# Substitutions in a minibinder designed against argininosuccinate lyase

The target was argininosuccinate lyase from Hyphomicrobiales, possibly a single domain of it.

Target sequence: MQGFLGRLFATKRIAVPLSKPATVLKCALLGALAFVPLSTQAAFADKYPEKPIKIVVPFPAGGPTDVAARLIAQALSTRIGGTVVVENVGGAGGRIGAKAVAHAAPDGYTLLLGGTNVNALVGALYKNPGFDPIKSFAPVATICTDSMAMVITPRLPAKTFPEFVDYARKNPGKLQFGAPPGIYTHIVGEFVKIKTGTDLLFIPYKGGSPAISDALGGHIEVVFNNKSTLLNLIKDDQLRALAVTSAARWPELPEIPTLKELGLEGFPTEILFGLLAPAGTPAEIVEKLNHAVNDGLKSDEVRASVAKLGMEVKSGSVKDFDDALGEQVTAWTNIVNTAGIKVE

Starting minibinder sequence: MEELLIIDSEEKLLNLLKKLIKTGLMEDFIEVGSPEDREVLREYYGEKGKNIEKILEYLRKNPDETFVMLYLFFKKMGYENVRIESDEEE

The predicted pose of the binder on its target:
Amino acid sequence: MQGFLGRLFATKRIAVPLSKPATVLKCALLGALAFVPLSTQAAFADKYPEKPIKIVVPFPAGGPTDVAARLIAQALSTRIGGTVVVENVGGAGGRIGAKAVAHAAPDGYTLLLGGTNVNALVGALYKNPGFDPIKSFAPVATICTDSMAMVITPRLPAKTFPEFVDYARKNPGKLQFGAPPGIYTHIVGEFVKIKTGTDLLFIPYKGGSPAISDALGGHIEVVFNNKSTLLNLIKDDQLRALAVTSAARWPELPEIPTLKELGLEGFPTEILFGLLAPAGTPAEIVEKLNHAVNDGLKSDEVRASVAKLGMEVKSGSVKDFDDALGEQVTAWTNIVNTAGIKVE
Amino acid sequence: MEELLIIDSEEKLLNLLKKLIKTGLMEDFIEVGSPEDREVLREYYGEKGKNIEKILEYLRKNPDETFVMLYLFFKKMGYENVRIESDEEE
Repeated sequence: MQGFLGRLFATKRIAVPLSKPATVLKCALLGALAFVPLSTQAAFADKYPEKPIKIVVPFPAGGPTDVAARLIAQALSTRIGGTVVVENVGGAGGRIGAKAVAHAAPDGYTLLLGGTNVNALVGALYKNPGFDPIKSFAPVATICTDSMAMVITPRLPAKTFPEFVDYARKNPGKLQFGAPPGIYTHIVGEFVKIKTGTDLLFIPYKGGSPAISDALGGHIEVVFNNKSTLLNLIKDDQLRALAVTSAARWPELPEIPTLKELGLEGFPTEILFGLLAPAGTPAEIVEKLNHAVNDGLKSDEVRASVAKLGMEVKSGSVKDFDDALGEQVTAWTNIVNTAGIKVE
Repeated sequence: MEELLIIDSEEKLLNLLKKLIKTGLMEDFIEVGSPEDREVLREYYGEKGKNIEKILEYLRKNPDETFVMLYLFFKKMGYENVRIESDEEE
């Protein structure tokens, strides 16, 4: 029987929109775009952008990263003096899109919407992801942060995190938690297992939505997900919240403690979303983009849209983003190595 | 609604590779790969016979790299809004 590694197109495809024939035919018939050497001259930064800027979203359309990217693309377009568009390059938990940007020209026209999942966690989880999650990129700007709640099926006879831990310890191997492999919800769930000594069985899902559906149907017991997905399910008693991952409690759930309050420390509490450029992108282009993003994040419309996603705006310098990513890579790497977490 | 070139099968990939060989664009495709991929694929592509079956086999065995190369190749050729769609959700 053929192995799953030999099935290139079983779960993925590439879609190329056809442009007007004159433009596309000209490029195709000539065999390649004209070679233009990379320029680091400040004069070219003054003319940046001269063509559309592409933000690569490393996940399918419609998710929180895609929505955040499209929001900031519009805000950036009105401030940078050019068109900014989003391209979804999904697959392999975000590694395909991140690697594509890592290999793109460092000219400011191909950017990644990355952060915790595709930079910090990939660096911690994969020996050879095909790019360096830090050194392959120039950090540009943070945009927002997210956090998760740990929820269980209300069918369990536990109403608090300590009651759940006691129940799970008495029922080794019987309780299941579901998440997409290799992203925050998977790894924070593994962290909880190890810190509490619970024998939860990880069930891999293709996304957060199918895991939530199975939890609602009683097929698994534990999931993590964000505020926008879970808040109404929690308030309607369809899923029971036990903890949040954030540094502070969610104001909407004041009775639900943080993992830190429950004695679980040493993990990154924020899921960072931000723009990155390929390494070697001229600093003046990076700073122009950072300024335009931070200016866009001051807009009431942008801030309201971020809040509607259940997220928090996070502005800052290039250095602030670089530092935050480096701290997260270190923290997640320590957790993965100490706990022996493997996704390959 | 939108007119799309879709590559969702090995047959369509093979047809693309045959066209790239005919048009002289196969080297442009190989160039977007990593140094390791370029070395291997140039060996299979170069010389008489242009071993398309070994090229396809290599691409099949390296699925993530194949999609990265496809994306970068179409971007290099000037296509816009190139997407990789998967059954994964965020």

All structures and binding outcomes described here were computed, not measured.

## E65→S/E80→D/E88→D

In the starting binder, E65 formed a salt bridge with target K99, and E80 only grazed the target. E88, in the C-terminal tail, lay against target G91 and hydrogen-bonded to the backbone of A92 and G93. Versus the parent sequence, the variant was predicted to be a far weaker binder. It could not be placed reliably on the target. Serine cannot form the salt bridge, and aspartate may be too short to reach the target backbone, but neither effect was isolated.

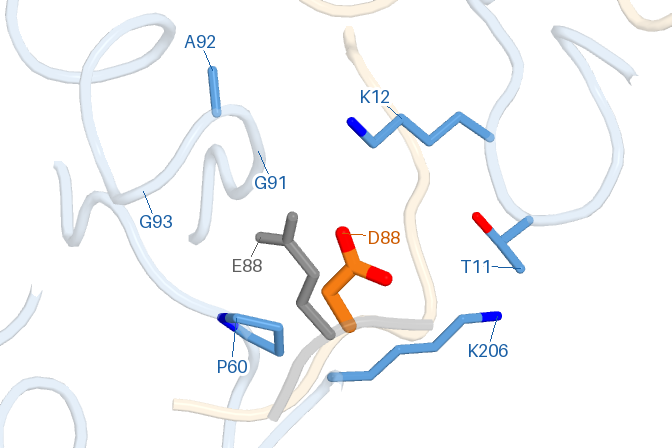
E88→D near target G91, A92 and G93, with the old side chain in gray, the new one in orange and target residues in blue. Here and below, any dashes link polar atoms that lie close in one sampled model; the text follows the consensus of the predictions, so the two can differ.

## L72→I/E88→D/E90→M

Binder L72 rested on target A100, and E88 bonded to the target backbone at A92 and G93. The terminal E90 sat against target F59, G63 and P64 and hydrogen-bonded to T65. Swapping in these substitutions left the modelled binding much weaker. No dependable arrangement emerged. Methionine lacks the carboxylate suited to target T65, so the tail may have lost its polar anchoring.

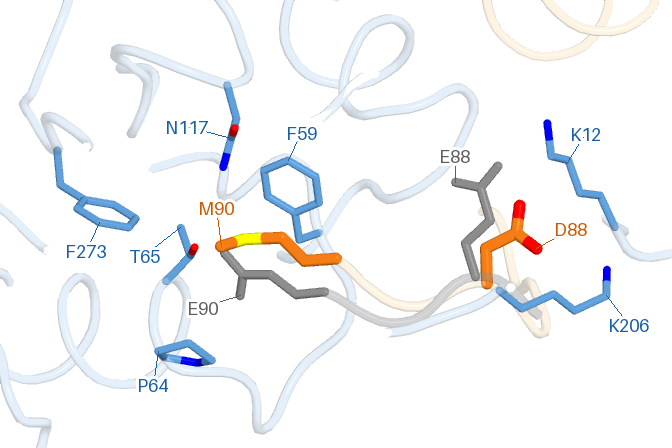
E90→M and E88→D, with target F59, P64, T65 and K206.

## K61→L/E80→H/D87→Q/E89→I

Binder K61 and E80 had little or no contact with the target. D87 bonded through its backbone to target T11 and formed a salt bridge with K206, whose backbone also bonded to binder E89. The predicted change in binding was a large decrease. The complex was too uncertain to interpret, although removing two acidic groups near a target lysine was a plausible cause.

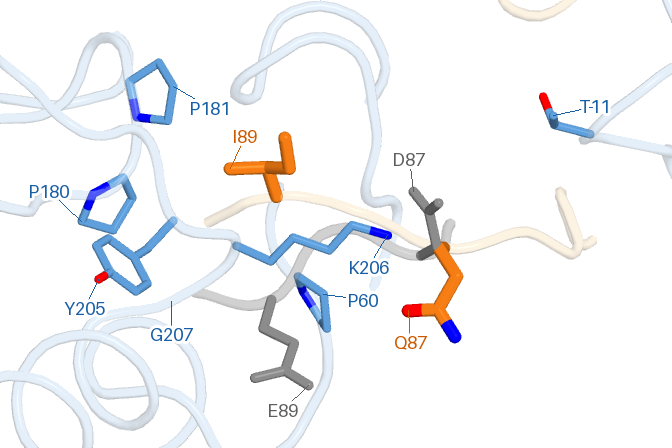
D87→Q and E89→I, with target T11, P60 and K206.

## E10→D/F67→L/E80→I/N81→G

Binder E10 touched target F9, while helical F67 nestled among target L8, F9, K12, R13 and I96. E80 was peripheral, and N81 lay on target P17 with its backbone bonded to target E87. Relative to the parent sequence, this variant was expected to bind more weakly. Its position on the target was unresolved. Leucine may have underfilled the space occupied by the F67 ring, though the other substitutions could also have contributed.

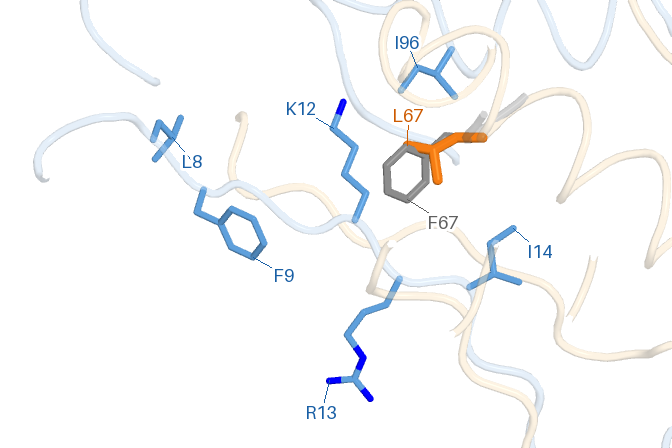
F67→L among target L8, F9, K12, R13 and I96.

## L5→W/D28→I/L72→D/E88→H

Binder L5 paired its backbone with target V16 and touched L18, whereas D28 had no stable contact. L72 covered target A100, and E88 engaged target G91 to G93. Introducing the substitutions was predicted to weaken binding greatly. No trustworthy complex resulted. A charge against nonpolar target A100, a bulky ring on the paired strand and the loss of the E88 carboxylate were all possible liabilities.

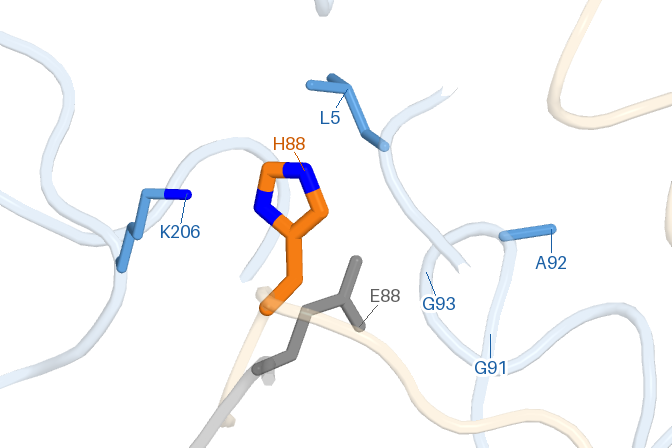
E88→H beside target G91, A92, G93 and K206.

## I7→F/F67→Y/L70→F/I84→F

Binder I7, F67, L70 and I84 formed a hydrophobic group around the target's N-terminal segment. I7, L70 and I84 all touched target I14, I84 also met V89, and F67 reached from target L8 to I96. The computed effect on binding was a decrease. The binding geometry was uncertain, but enlarging all these side chains together may have crowded a closely fitted region.

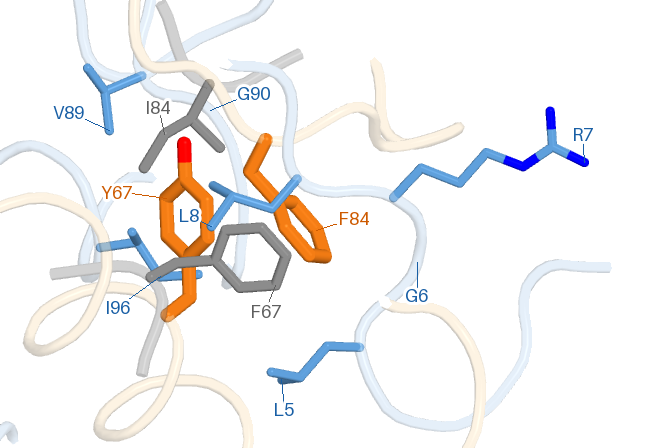
F67→Y and I84→F, with target L8, V89, G90 and I96.

## N81→G

Binder N81, in the loop before the second strand, touched target P17 and made a backbone hydrogen bond to target E87. Versus the parent sequence, the N81→G variant was predicted to be the stronger binder, and it became the new parent. Glycine kept the hydrogen bond but gave up the P17 contact. Binder Y71 now reached target V56, and R83 settled on target A15. Glycine's backbone freedom may have let the neighbouring segments seat better. Its earlier appearance alongside F67→L had evidently masked the benefit.

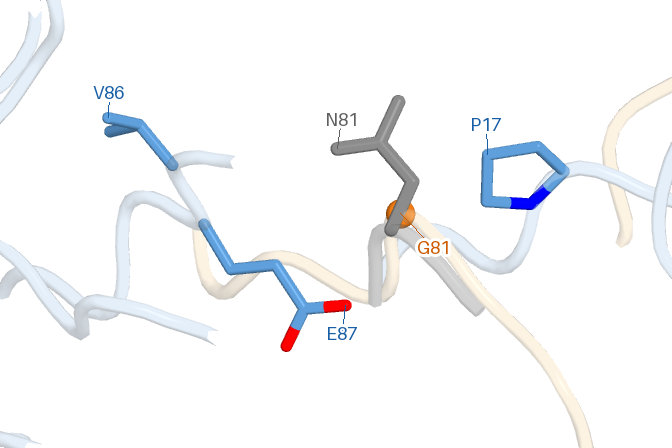
N81→G, with target P17, V86 and E87.

## L4→E/Y45→H/K75→S

Binder L4 lay on target P17, and Y45 had no lasting contact. K75 hydrogen-bonded to target T110 but stood close to the positive charge of target K54. Swapping in these residues made the modelled binding far stronger, and all were carried forward.

E4 touched target V16 and P17, H45 stayed clear, and S75 hydrogen-bonded to target K54. Binder Y79 also gained a backbone bond to that lysine, and L72 reached target H103. Replacing charge repulsion with hydrogen bonding was an attractive explanation, although the change at position 75 was not tested alone.

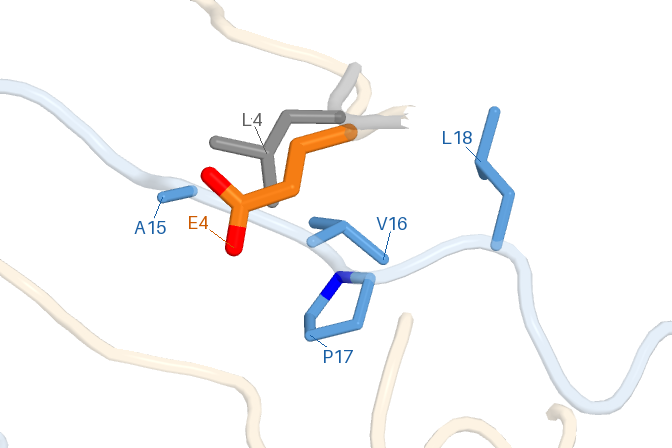
L4→E beside target A15, V16, P17 and L18.

## I7→V/E10→S/L70→Y

Binder I7 packed against target F9 and I14 and paired with the I14 backbone. E10 also touched target F9, and L70 touched target I14. The predicted change was a large fall in binding. V7 kept the backbone bond but lost the packing, S10 met target L5 instead of F9, and Y70 remained on target I14. Despite some new contacts, binder T66 and F67 left target L8, and F74 left target I14. The hydrophobic grip on this segment had probably loosened.

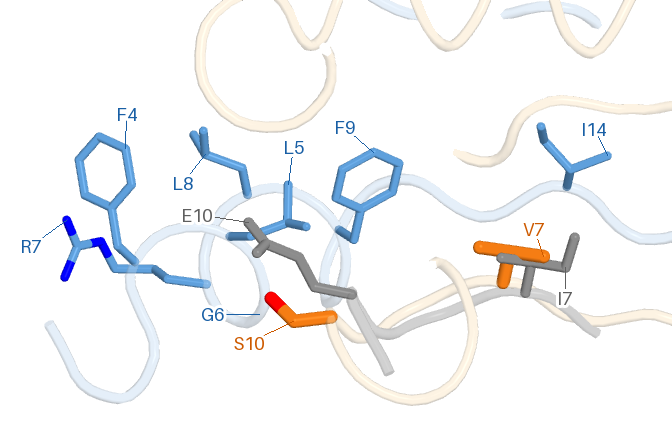
I7→V and E10→S, with target L5, L8, F9 and I14.

## S9→I/S34→A/E65→A/L72→F

Binder S9 and S34 merely brushed target F9 and H103, respectively. E65 paired with target K99, and L72 fitted against target A100, H103 and A104. Compared with the parent sequence, the variant was expected to bind far more weakly. It had no well-defined placement. The missing salt bridge, or an oversized ring against the target helix, may have been responsible.

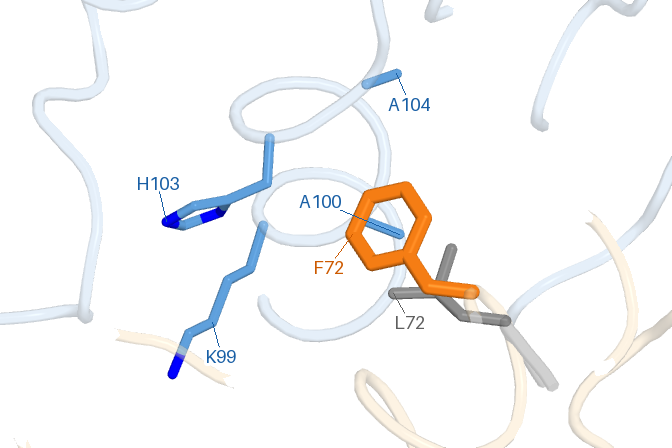
L72→F against target K99, A100, H103 and A104.

## I6→L/D64→N/E80→D/E88→Q

Binder I6 lay across target R13 and A15, and D64 touched target I96 and formed a salt bridge with R95. E80 contacted target K20 and P52, while E88 bonded to the target backbone at A92 and G93. These substitutions were predicted to leave a weaker binder.

L6 preserved its contacts, but N64 lost the salt bridge and Q88 lost the hydrogen bonds. D80 gained a salt bridge with target K54 while approaching the like charge of target E87. Every variant replacing binder E88 fared worse, suggesting that both its length and its charge mattered, though it was never changed alone.

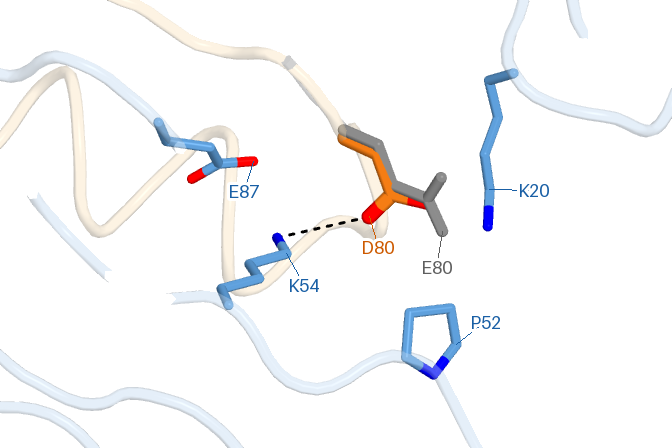
E80→D, with target K20, P52, K54 and E87.

## S34→T/E39→K/S75→N/M77→L

Binder S34 skimmed target H103, S75 hydrogen-bonded to target K54, and neither E39 nor M77 engaged the target consistently. The computed change in binding was an increase, and this variant became the parent sequence. N75 bonded to target T110, and L77 packed against target C27, while T34 and K39 made no stable contact. Binder D64 gained a salt bridge with target K12, and F67 reached target I14. A neutral polar group at 75 and added nonpolar contact at 77 may have helped together.

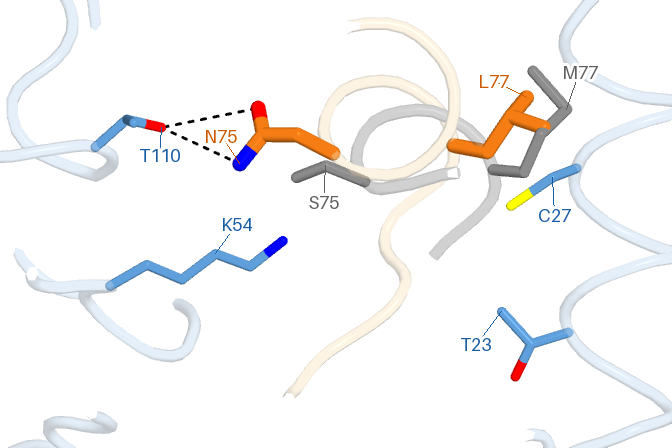
M77→L and S75→N, with target T23, C27, K54 and T110.

## R83→P

Binder R83, on the second strand, packed against target A15 and paired with its backbone, although it lay near positively charged target R13. Versus the parent sequence, the R83→P variant was predicted to be much the weaker binder. Proline scarcely contacted the target, and the binder shifted, with I7, D8 and E10 losing their packing on target I14, R13 and F9, respectively. Proline lacks a backbone NH and probably disrupted the strand pairing, in addition to removing the arginine side chain.

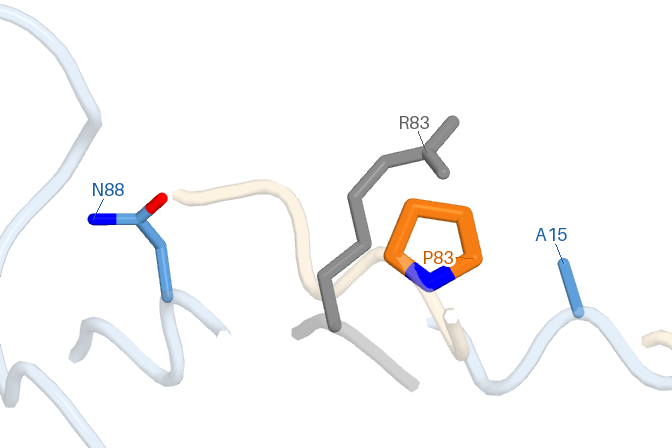
R83→P beside target A15 and N88.

## E3→D/D28→N/F67→M/E90→R

Binder E3 paired with the backbone of target L18, and D28 had no persistent contact. F67 filled the site around target F9, I14 and I96, while E90 hydrogen-bonded to target T65. Swapping in this set sharply weakened the modelled binding. No credible arrangement was obtained. Losing the aromatic ring or reversing the terminal side chain's charge could each have contributed.

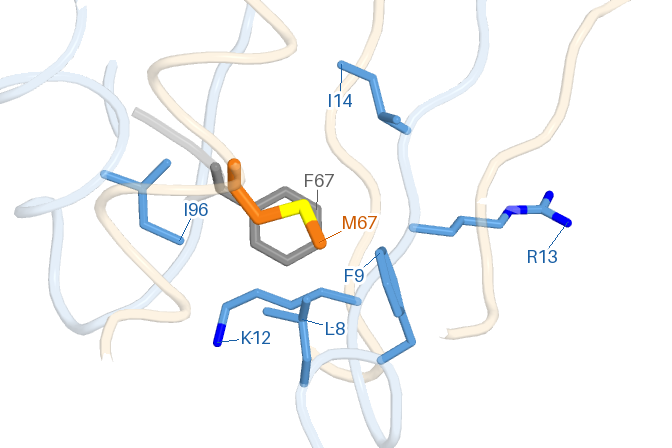
F67→M among target L8, F9, K12, R13, I14 and I96.

## E4→V

Binder E4, on the first strand, made only glancing contact with target A15 to L18. The predicted effect of E4→V was a decrease in binding. Valine packed against target A15 and P17, and binder E90 gained a backbone bond to target G208, so the contacts did not explain the loss. Glutamate may simply have suited this lightly buried position better.

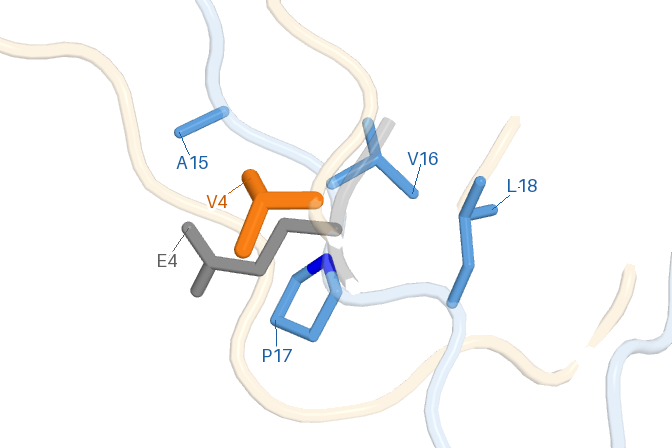
E4→V beside target A15, V16, P17 and L18.

## E4→D/E27→M/R83→H/D87→I

Binder E4 lightly touched the target strand, and E27 had no regular contact. R83 paired with target A15, and D87 formed a salt bridge with target K206. Against the parent sequence, this variant was expected to bind far more weakly. D4 touched target V16 and P17, and H83 and I87 kept their backbone bonds, but the salt bridge vanished. Binder E3 also lost its bond to target L18, while F67 and F74 lost packing on target I96 and I14. The damage was probably spread across the interface.

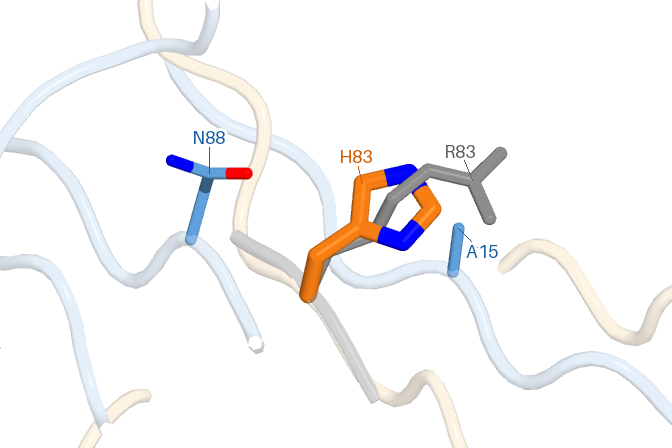
R83→H beside target A15 and N88.

## V68→T/L77→M/R83→L

Binder V68 sat against target I96, K99 and A100, L77 touched target C27, and R83 lay on target A15. The substitutions were predicted to leave a much weaker binder. T68 lost target I96, M77 lost target C27, and L83 kept its backbone bond but packed against target N88 instead of A15. Binder L72, N75 and E80 also lost contacts. Poorer helix packing may have contributed. Both H83 and L83 preserved the backbone bond in variants that fared badly, hinting that the arginine side chain might also matter.

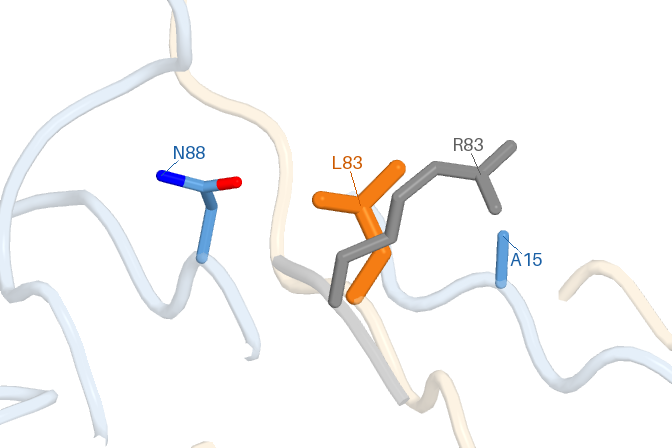
R83→L beside target A15 and N88.

## The resulting design

The best design carried L4→E/S34→T/E39→K/Y45→H/K75→N/M77→L/N81→G. Its interface was modelled with confidence, and its predicted binding was far stronger than that of the starting sequence.

Final sequence: MEEELIIDSEEKLLNLLKKLIKTGLMEDFIEVGTPEDRKVLREYHGEKGKNIEKILEYLRKNPDETFVMLYLFFNKLGYEGVRIESDEEE

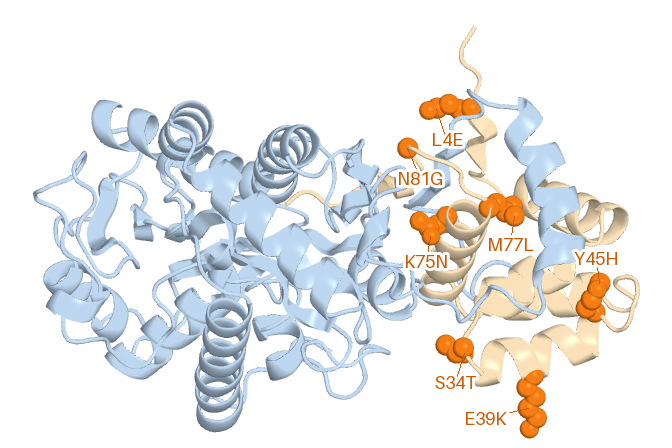
The whole final complex, with the target in pale blue, the binder in pale orange and side chains differing from the start as orange spheres.

## What the predictions favored

The predictions favored a binder that flanked the target's R13 to V16 segment with strands, pairing through binder L5, I7, R83 and E85. Closely fitted hydrophobic side chains surrounded it: binder I7, L70, F74 and I84 on target I14, and F67 between target F9 and I96. Binder V68 and L72 supplied aliphatic packing on the target helix around A100, while Y71 combined ring packing with a hydrogen bond to target E87.

Acidic residues were favored at binder 64, 65 and 87, opposite target K12, K99 and K206, with glutamates at 88 and 90 for the target's A92–G93 backbone and T65. The better designs had a neutral polar residue at 75, near target K54, and leucine at 77. Single substitutions directly supported glycine at 81, glutamate over valine at 4, and arginine over proline at 83.

The predictions argued against proline in the paired strand, resizing the central hydrophobic residues, a positive charge beside target K54, and shortening or neutralizing the acidic tail. Except for the proline, these cautions rested on combined substitutions and were less certain for any one position.